# Recognition of a Cysteine Hydrolase Surface by a Three-Helix Minibinder

A glutamate stands out on one loop of this target, a cysteine hydrolase from Gammaproteobacteria. A second glutamate lies two positions further along, and a proline and two phenylalanines follow closely, so negative charge and greasy surface sit side by side. A binder here has to satisfy both. The target sequence, which may be one domain of the full protein, is followed by that of the starting 70-residue minibinder.

Target: MSHALVIVDLQNEYLATGQLPLVNINQAVENAKKILVDAREKNTFIIHVRHEALEAESPFFAPNTDGVKIIEEVAPLDNEIIITKNYPNSFLKTELLDTLKKNGIEEITIIGAMSHICIDATTRAASDFGFKCTVIEDACGRMDLEFGETKVSAQQVHSAFMAALGFAYAEIKTTAEYLS

Starting binder: DRELTPEERAELEAAIDRRIDRFGDVAAIQYFMFIAPRDDDDTEESRSRRRLLAEVAPRVVARRRARRRQ

In silico complex, binder last:
């Protein structure tokens, strides 16, 4: 089987105790844990992608802080790959593409945070590289956005980005659909 | 490696404020931390710009958050 699970940025910064808390993070992590347990049972190739800011003074994801640690409930096992990124696109200036290719991966399942940025950028890049992509939408963290005077709720942001990805880039599934 | 002049600080703070007004503080900070200093040259100028941004941006955000609490 040429399939990998790619977990993007499920890190403490997004918890209630972090600098960028997400309203749905606990439910997203609960679903991610189910998907991770299933992947381990099936011997799926697992890659954990973690974000880290370039500058120590960054207000978010600063190096050597609790915020950059992967959330305990989805912590990597010793035999699982960890890739550090500094940009939203998980492929940009990382070993992710080479890792996937060297291991013969053709399909990837993507979960993590956040729907509108790292999930979006990573999924589009993976699809453009030729991977068959699936996003598990309820294992993805989301946040409110603004544009001028327009406020867009986290759920509306999430729905719009999942719909957009579903046009041409990825299959979109719930955790229940994926595990059934 | 140099300190911003008062004029340079004011211009940078105003630029950050404009992005906060349009996109909110989280998106504005990430833009300035990730996109603005991503210029393809790793030059002394580029590195100096990143250090200055890292110094200035948190203060602008903190100032705006303090005003919202009033």
């Amino acid at each position: 089987m040429s399939h990998a699970l790619v977990i993007v940025d499920l890190q403490n910064e997004y918890l209630a105790t972090g600098q960028l808390p997400l309203v749905n993070i606990n439910q997203a992590v609960e679903n991610a844990k189910k998907i991770l347990v299933d992947a381990r049972e099936k011997n799926t190739f697992i890659i954990h992608v973690r974000h880290e800011a370039l500058e120590a003074e960054s207000p978010f994801f600063a190096p050597n802080t609790d915020g950059v640690k992967i959330i305990e409930e989805v912590a990597p096992l010793d035999n699982e790959i960890i890739i550090t990124k500094n940009y939203p696109n998980s492929f940009l200036k990382t070993e992710l593409l080479d890792t996937l290719k060297k291991n013969g991966i053709e399909e990837i399942t993507i979960i993590g945070a956040m729907s509108h940025i790292c999930i979006d950028a990573t999924t589009r890049a993976a699809s453009d590289f030729g991977f068959k992509c699936t996003v598990i939408e309820d294992a993805c963290g989301r946040m409110d956005l603004e544009f001028g005077e327009t406020k867009v709720s986290a759920q509306q942001v999430h729905s719009a980005f999942m719909a957009a990805l579903g046009f041409a880039y990825a299959e979109i599934k719930t955790t229940a659909e994926y595990l059934s | 490696d140099r300190e911003l002049t008062p004029e340079e600080r004011a211009e940078l703070e105003a630029a950050i404020d404009r992005r906060i007004d349009r996109f909110g503080d989280v998106a504005a900070i990430q833009y300035f931390m990730f996109i603005a200093p991503r210029d393809d040259d790793d030059t002394e100028e580029s590195r100096s710009r990143r250090r200055l941004l890292a110094e200035v941006a948190p203060r602008v955000v903190a100032r705006r958050r303090a005003r919202r609490r009033q």

The distinctive glutamate is target E55, and its neighbors are E57, P59, F60 and F61. In the starting model, binder R50 on helix 3 formed a salt bridge with E55, while V26, I29, Q30 and M33 on helix 2 covered the P59–F60 region. On helix 1, binder R22 and F23 lay against target F147. Both the structures and the binding outcomes described here were computed from modeled complexes, not measured, so whether any of these designs really binds is unknown.

Each mutant below was compared with the parent sequence, meaning the best design up to that point.

## F34→L + R38→L + A54→N

The mutant F34→L + R38→L + A54→N was inferior to the parent sequence by the score, and the starting design remained the parent. In that parent, binder F34 rested on target H51 and R38 on target Y87, both from helix 2, while A54 on helix 3 touched E57. The mutant's placement on the target could not be modeled with confidence, so its new contacts are unknown and the cause of the drop stays open.

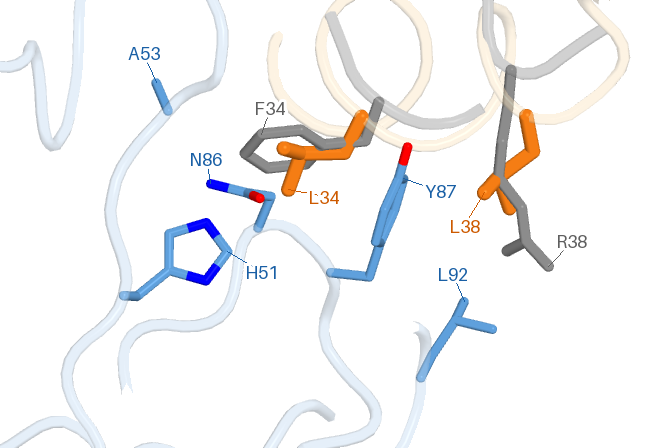
Close-up of F34→L and R38→L (old side chains gray, new ones orange) beside target residues H51, A53, N86, Y87 and L92 (blue). Here and below, any dashes link polar atoms that lie close in one sampled model; the text counts only contacts that most of the models share.

## R22→I + F23→K + V26→I

With R22→I + F23→K + V26→I, predicted affinity was far lower, and the parent was kept. Binder R22 and F23 had both lain against target F147, with the backbone of R22 also hydrogen bonded to the backbone of G148. V26 had sat among L20, F60 and M143. The model gave no reliable pose for the mutant. One plausible factor is F23→K, which put a charged side chain where an aromatic ring had met the ring of F147.

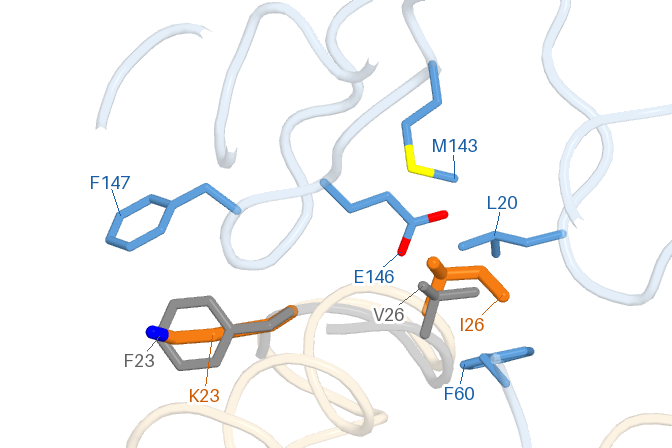
Close-up of V26→I and F23→K near target residues L20, F60, M143, E146 and F147.

## Q30→L + P37→D + A54→Y

The mutant Q30→L + P37→D + A54→Y was superior by the score and became the new parent sequence. On helix 2, L30 kept the contact with target F60 and added L20. D37, where proline had made no lasting contact, now touched L54, and its backbone hydrogen bonded to Y87. On helix 3, Y54 reached E55, E57, S58 and P59, where alanine had met only E57. The gain probably reflects larger or less polar side chains covering more of the target, though the three mutations were not separated.

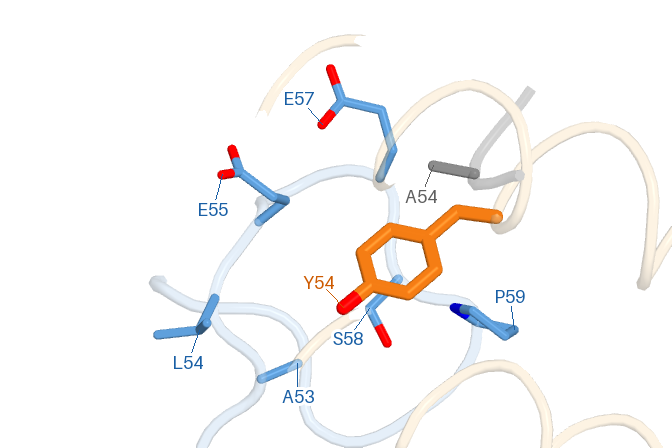
Close-up of A54→Y near target residues A53, L54, E55, E57, S58 and P59.

## R47→E + R51→E + P58→A

All three mutations in R47→E + R51→E + P58→A fell on helix 3, and predicted affinity decreased; the parent was unchanged. R47 had lain against target E55, and R51 had formed salt bridges with E55 and E57. In the mutant, E47 made only slight contact with E55, and E51 placed a negative charge close to both target glutamates. A58 lost the contact that P58 had made with P59. Repulsion between like charges is the likeliest reason for the decline.

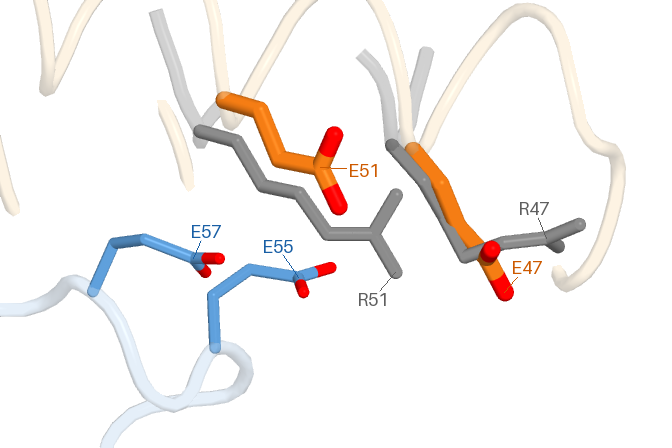
Close-up of R51→E and R47→E facing target residues E55 and E57.

## F23→Y + D37→V + R51→Q

The mutant F23→Y + D37→V + R51→Q had lower predicted affinity than the parent sequence, which was retained. The parent had F23 against target F147, D37 beside L54 with its backbone bonded to Y87, and R51 in salt bridges with E55 and E57. No dependable pose emerged for the mutant. Glutamine is uncharged, so the loss of R51's charge opposite two glutamates may have contributed.

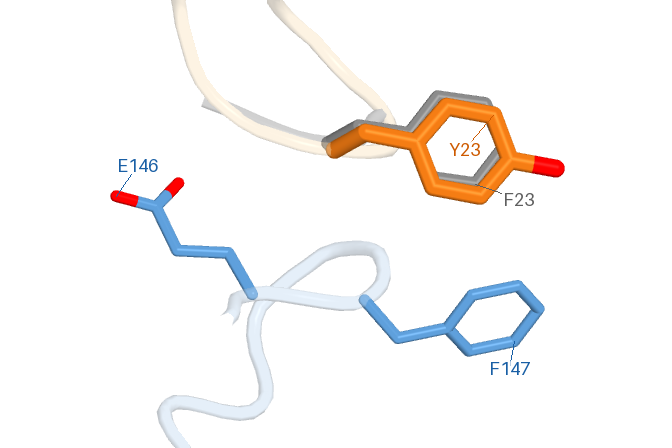
Close-up of F23→Y near target residues E146 and F147.

## R22→Y + D37→S + D40→Y

Combining R22→Y + D37→S + D40→Y gave a mutant far inferior by the score, so the parent stayed in place. Binder D40, in the loop after helix 2, had formed a salt bridge with target K93. R22 had held F147 and G148, and D37 had met L54 and Y87. The mutant's contacts could not be assigned, but tyrosine cannot replace the negative charge that D40 offered K93, which may explain part of the loss.

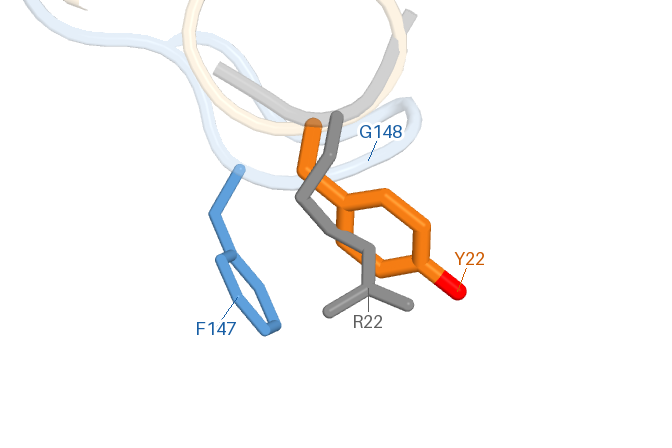
Close-up of R22→Y near target residues F147 and G148.

## V26→F + L30→I + R47→H

Predicted affinity for the mutant V26→F + L30→I + R47→H was lower, and the parent carried on. V26 had touched target L20 and M143, L30 had touched L20 and F60, and R47 had lain along E55. The new pose was uncertain. Histidine usually carries less positive charge than arginine, so R47→H may have weakened the attraction to E55, but the two helix 2 mutations could equally be responsible.

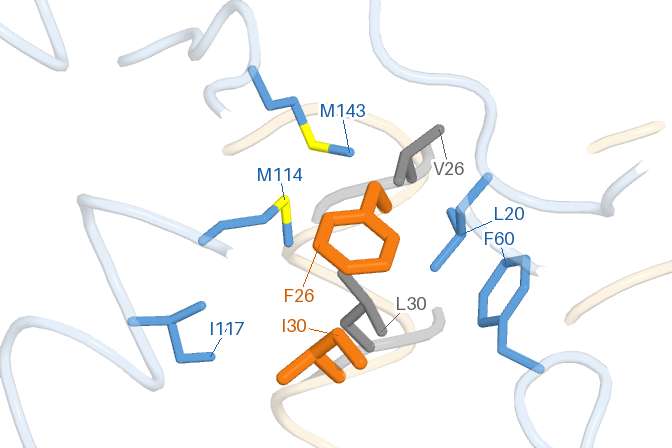
Close-up of V26→F and L30→I near target residues L20, F60, M114, I117 and M143.

## F23→Y + F34→D + E55→N

The mutant F23→Y + F34→D + E55→N was far superior by the score and replaced the parent sequence. Y23 kept the contact with target F147. F34 had touched H51, P88 and I117, whereas D34 only grazed Y87 and P88. Binder residue 55 met nothing on the target before or after, and R51 lost its salt bridge with target E55. The modeled contacts became fewer, so they do not explain the large gain.

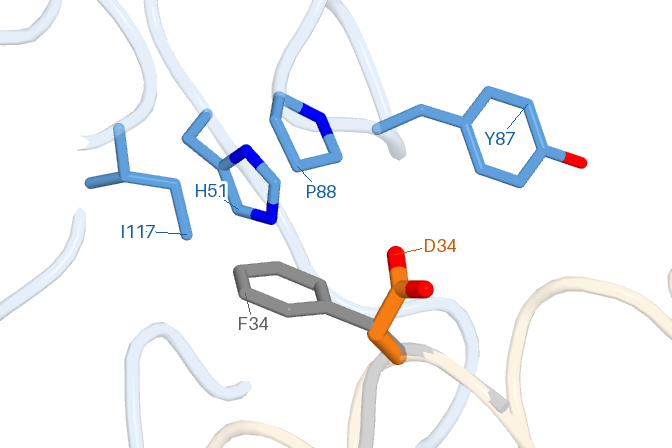
Close-up of F34→D near target residues H51, Y87, P88 and I117.

## G24→S + V26→T + I29→M

The mutant G24→S + V26→T + I29→M showed far lower predicted affinity, leaving the parent as it was. G24, in the loop between helices 1 and 2, had made slight contact with target E146. V26 had met M143, and I29 had covered P59 and F60. The mutant's own pose was not reliable. Threonine brings a polar hydroxyl group to a spot where valine had faced the nonpolar M143, a possible part of the problem.

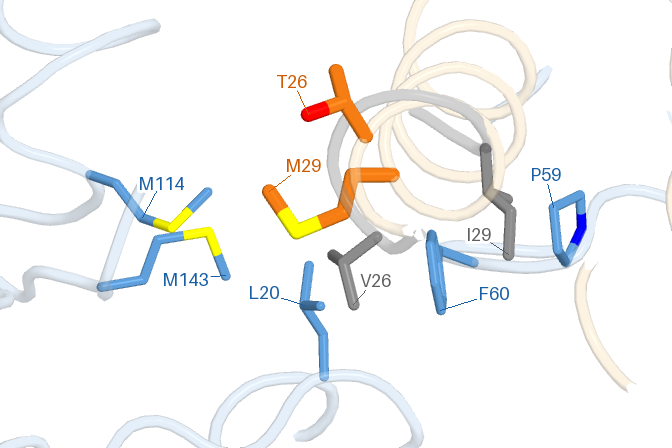
Close-up of I29→M and V26→T, laid onto the earlier design's pose, near target residues L20, P59, F60, M114 and M143.

## R22→F + D37→E + R51→H

For R22→F + D37→E + R51→H, predicted affinity again fell far below that of the parent sequence, which was kept. In this parent the side chain of D37 hydrogen bonded to the backbone of target L54, while R22 held F147 and G148 and R51 lay against E57. No trustworthy contacts were obtained for the mutant. Glutamate keeps the charge of aspartate but is longer, so it may not have fitted the same place beside L54.

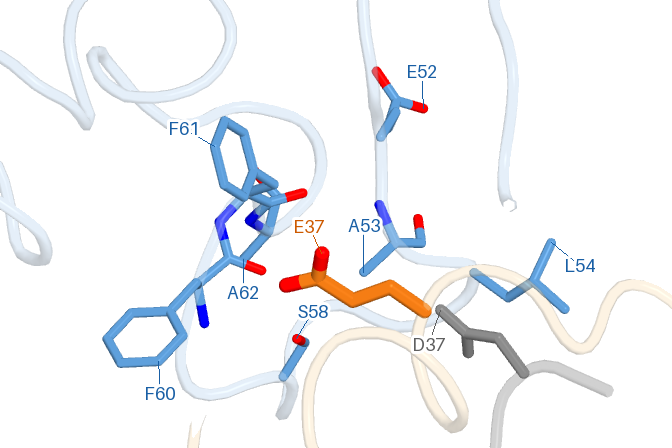
Close-up of D37→E, laid onto the earlier design's pose, near target residues E52, A53, L54, S58, F60, F61 and A62.

## R38→F + R50→Q + Y54→I

The mutant R38→F + R50→Q + Y54→I was far inferior by the score and was not carried forward. R38 had only brushed target Y87, but R50 had held E55 through a salt bridge. The side chain of Y54 had hydrogen bonded to the backbone of L54 and E55 while covering E55, E57, S58 and P59. The mutant's pose was unclear. Replacing R50 with neutral glutamine removed a charge that had paired with E55, a likely contributor.

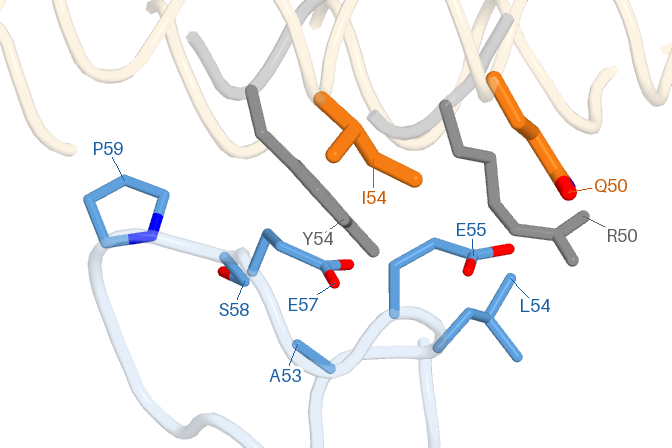
Close-up of Y54→I and R50→Q near target residues A53, L54, E55, E57, S58 and P59.

## R22→T + G24→P + D40→N

Predicted affinity of the mutant R22→T + G24→P + D40→N was far lower, and the parent remained. R22 had touched target F147 and bonded to the backbone of G148, G24 had grazed E146, and D40 had joined a hydrogen bond to Y87 with a salt bridge to K93. What the mutant touched could not be established. Asparagine is close to aspartate in size but neutral, so the lost attraction to K93 may have mattered.

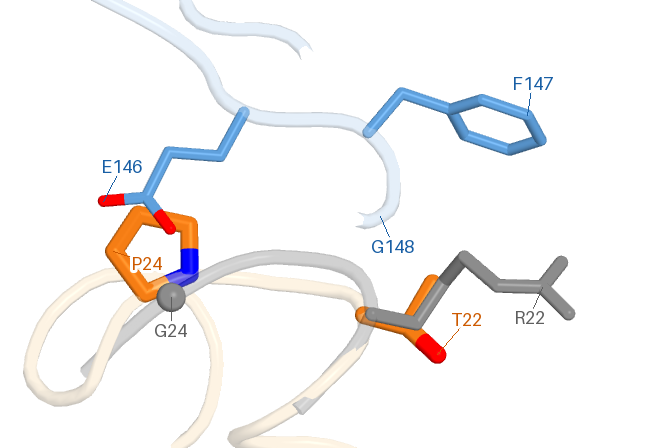
Close-up of R22→T and G24→P, laid onto the earlier design's pose, near target residues E146, F147 and G148.

## L30→I + D37→T + Y54→I

The mutant L30→I + D37→T + Y54→I was far inferior by the score, so the parent was retained. Its contacts could be read. I30 lost target L20 and F60 and only grazed I117; T37 kept a faint touch on Y87 but lost L54; I54 still met E55 and E57 but no longer S58 or P59. Elsewhere, D40 lost both Y87 and K93. Isoleucine has neither the ring nor the hydroxyl group of tyrosine, which probably accounts for the reduced contact at position 54.

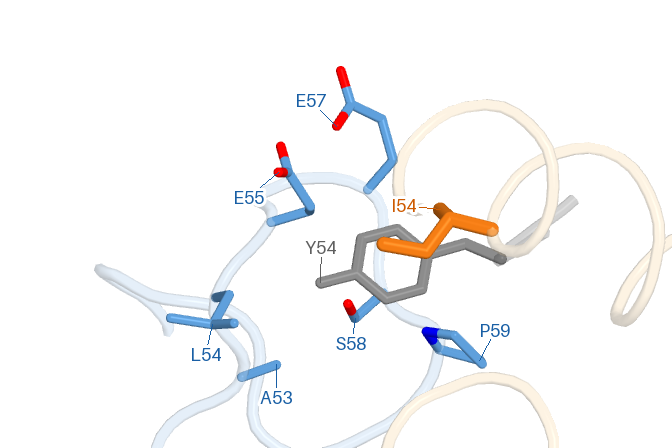
Close-up of Y54→I near target residues A53, L54, E55, E57, S58 and P59.

## Y23→R + D34→V + D37→A

With Y23→R + D34→V + D37→A, predicted affinity decreased greatly, and the parent did not change. Y23 had lain against target F147, D34 had grazed Y87 and P88, and D37 had bonded to the backbone of L54. The mutant could not be placed confidently. Alanine has no polar group with which to replace the side-chain hydrogen bond of D37, so that loss may be one cause.

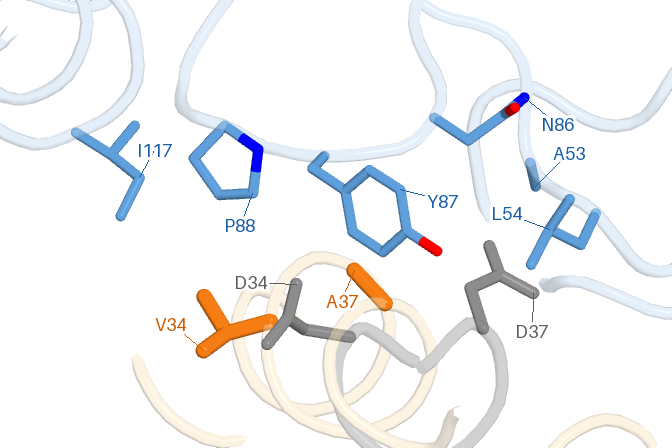
Close-up of D37→A and D34→V near target residues A53, L54, N86, Y87, P88 and I117.

## A27→Q + I29→M + P58→K

The mutant A27→Q + I29→M + P58→K had higher predicted affinity and became the parent sequence. Q27 hydrogen bonded to target H116 and touched L145, where alanine had made no lasting contact. M29 held the same P59 and F60 as isoleucine had. K58 stayed against P59 and added a side-chain hydrogen bond to the backbone of E57, and R51 regained its salt bridge with E55. The new polar contacts plausibly helped, although no single mutation can be credited.

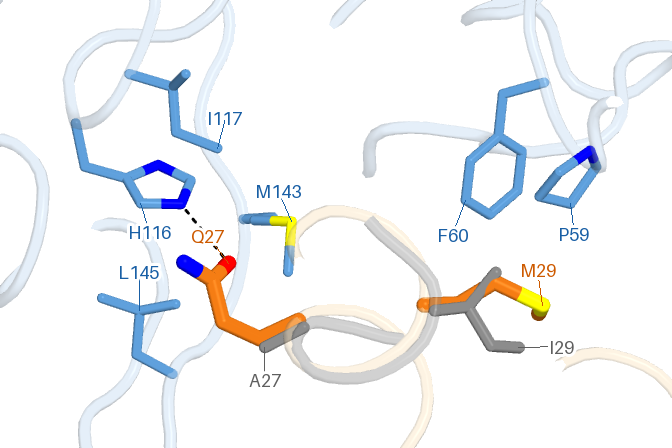
Close-up of I29→M and A27→Q near target residues P59, F60, H116, I117, M143 and L145.

## R22→P + R47→I + R51→M

The mutant R22→P + R47→I + R51→M was inferior by the score, and the parent was kept. P22 preserved both the contact with target F147 and the backbone hydrogen bond to G148, and I47 still touched E55. M51, however, met only E57, where R51 had formed salt bridges with E55 and E57. Methionine is uncharged, so the loss of those salt bridges is a reasonable explanation.

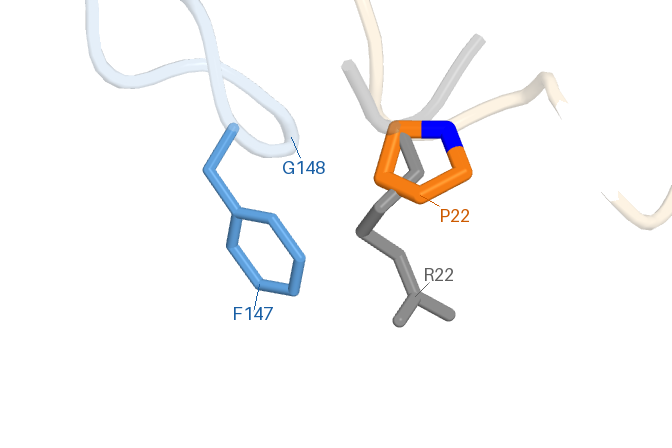
Close-up of R22→P near target residues F147 and G148.

## D17→N + D39→N + R68→A

The mutant D17→N + D39→N + R68→A had essentially unchanged predicted affinity, and the parent sequence stood. None of the three positions, on helix 1, in the loop after helix 2 and on helix 3, made a lasting contact with the target before or after mutation. That fits the flat result.

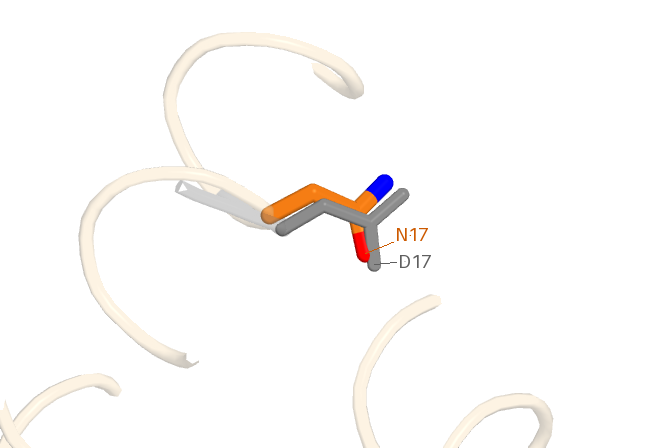
Close-up of D17→N, with no target residue close enough to be drawn.

## The final design

The best design overall was the parent sequence that came from A27→Q + I29→M + P58→K, which also carried the mutations of the two earlier improvements. Its predicted affinity was far higher than that of the starting design, and its interface was modeled with confidence.

Final binder: DRELTPEERAELEAAIDRRIDRYGDVQAMLYFMDIADRDDDDTEESRSRRRLLYNVAKRVVARRRARRRQ

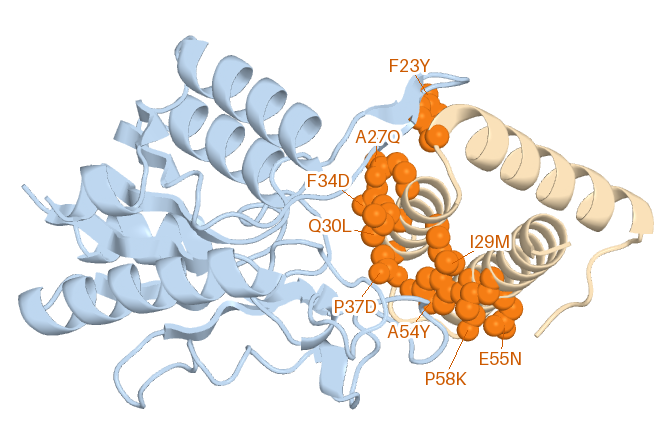
The whole final complex, with the target in pale blue, the binder in pale orange, and side chains that differ from the start shown as orange spheres.

## What this target wants from a binder

The predictions favor positive charge on helix 3, facing target E55 and E57. Arginine at binder positions 47, 50 and 51 was part of every best design, and each replacement tried there belonged to a mutant that scored worse. Glutamate is the clearest choice to avoid, since it sets like charges against each other. Beside these arginines, tyrosine at 54 and lysine at 58 suit the same loop, where they also reach P59.

On helix 2, the predictions favor nonpolar side chains facing L20, P59, F60 and M143: valine at 26, methionine at 29, leucine at 30 and methionine at 33, the last never varied. Isoleucine also served at 29. Glutamine at 27 adds a polar link to H116. Near L54, Y87 and K93, aspartate at 37 and 40 appears best, as every substitute for either came in a lower-scoring mutant, including the similar glutamate at 37 and asparagine at 40.

On helix 1, an aromatic residue at 23 suits F147, while lysine and arginine there appeared only in mutants that did far worse. Arginine at 22 is the safer choice, though proline kept its contacts. Aspartate at 34 came with a large gain that its contacts do not explain. Because mutations were always made together, these preferences remain predictions about positions in combination, not proven effects of single residues.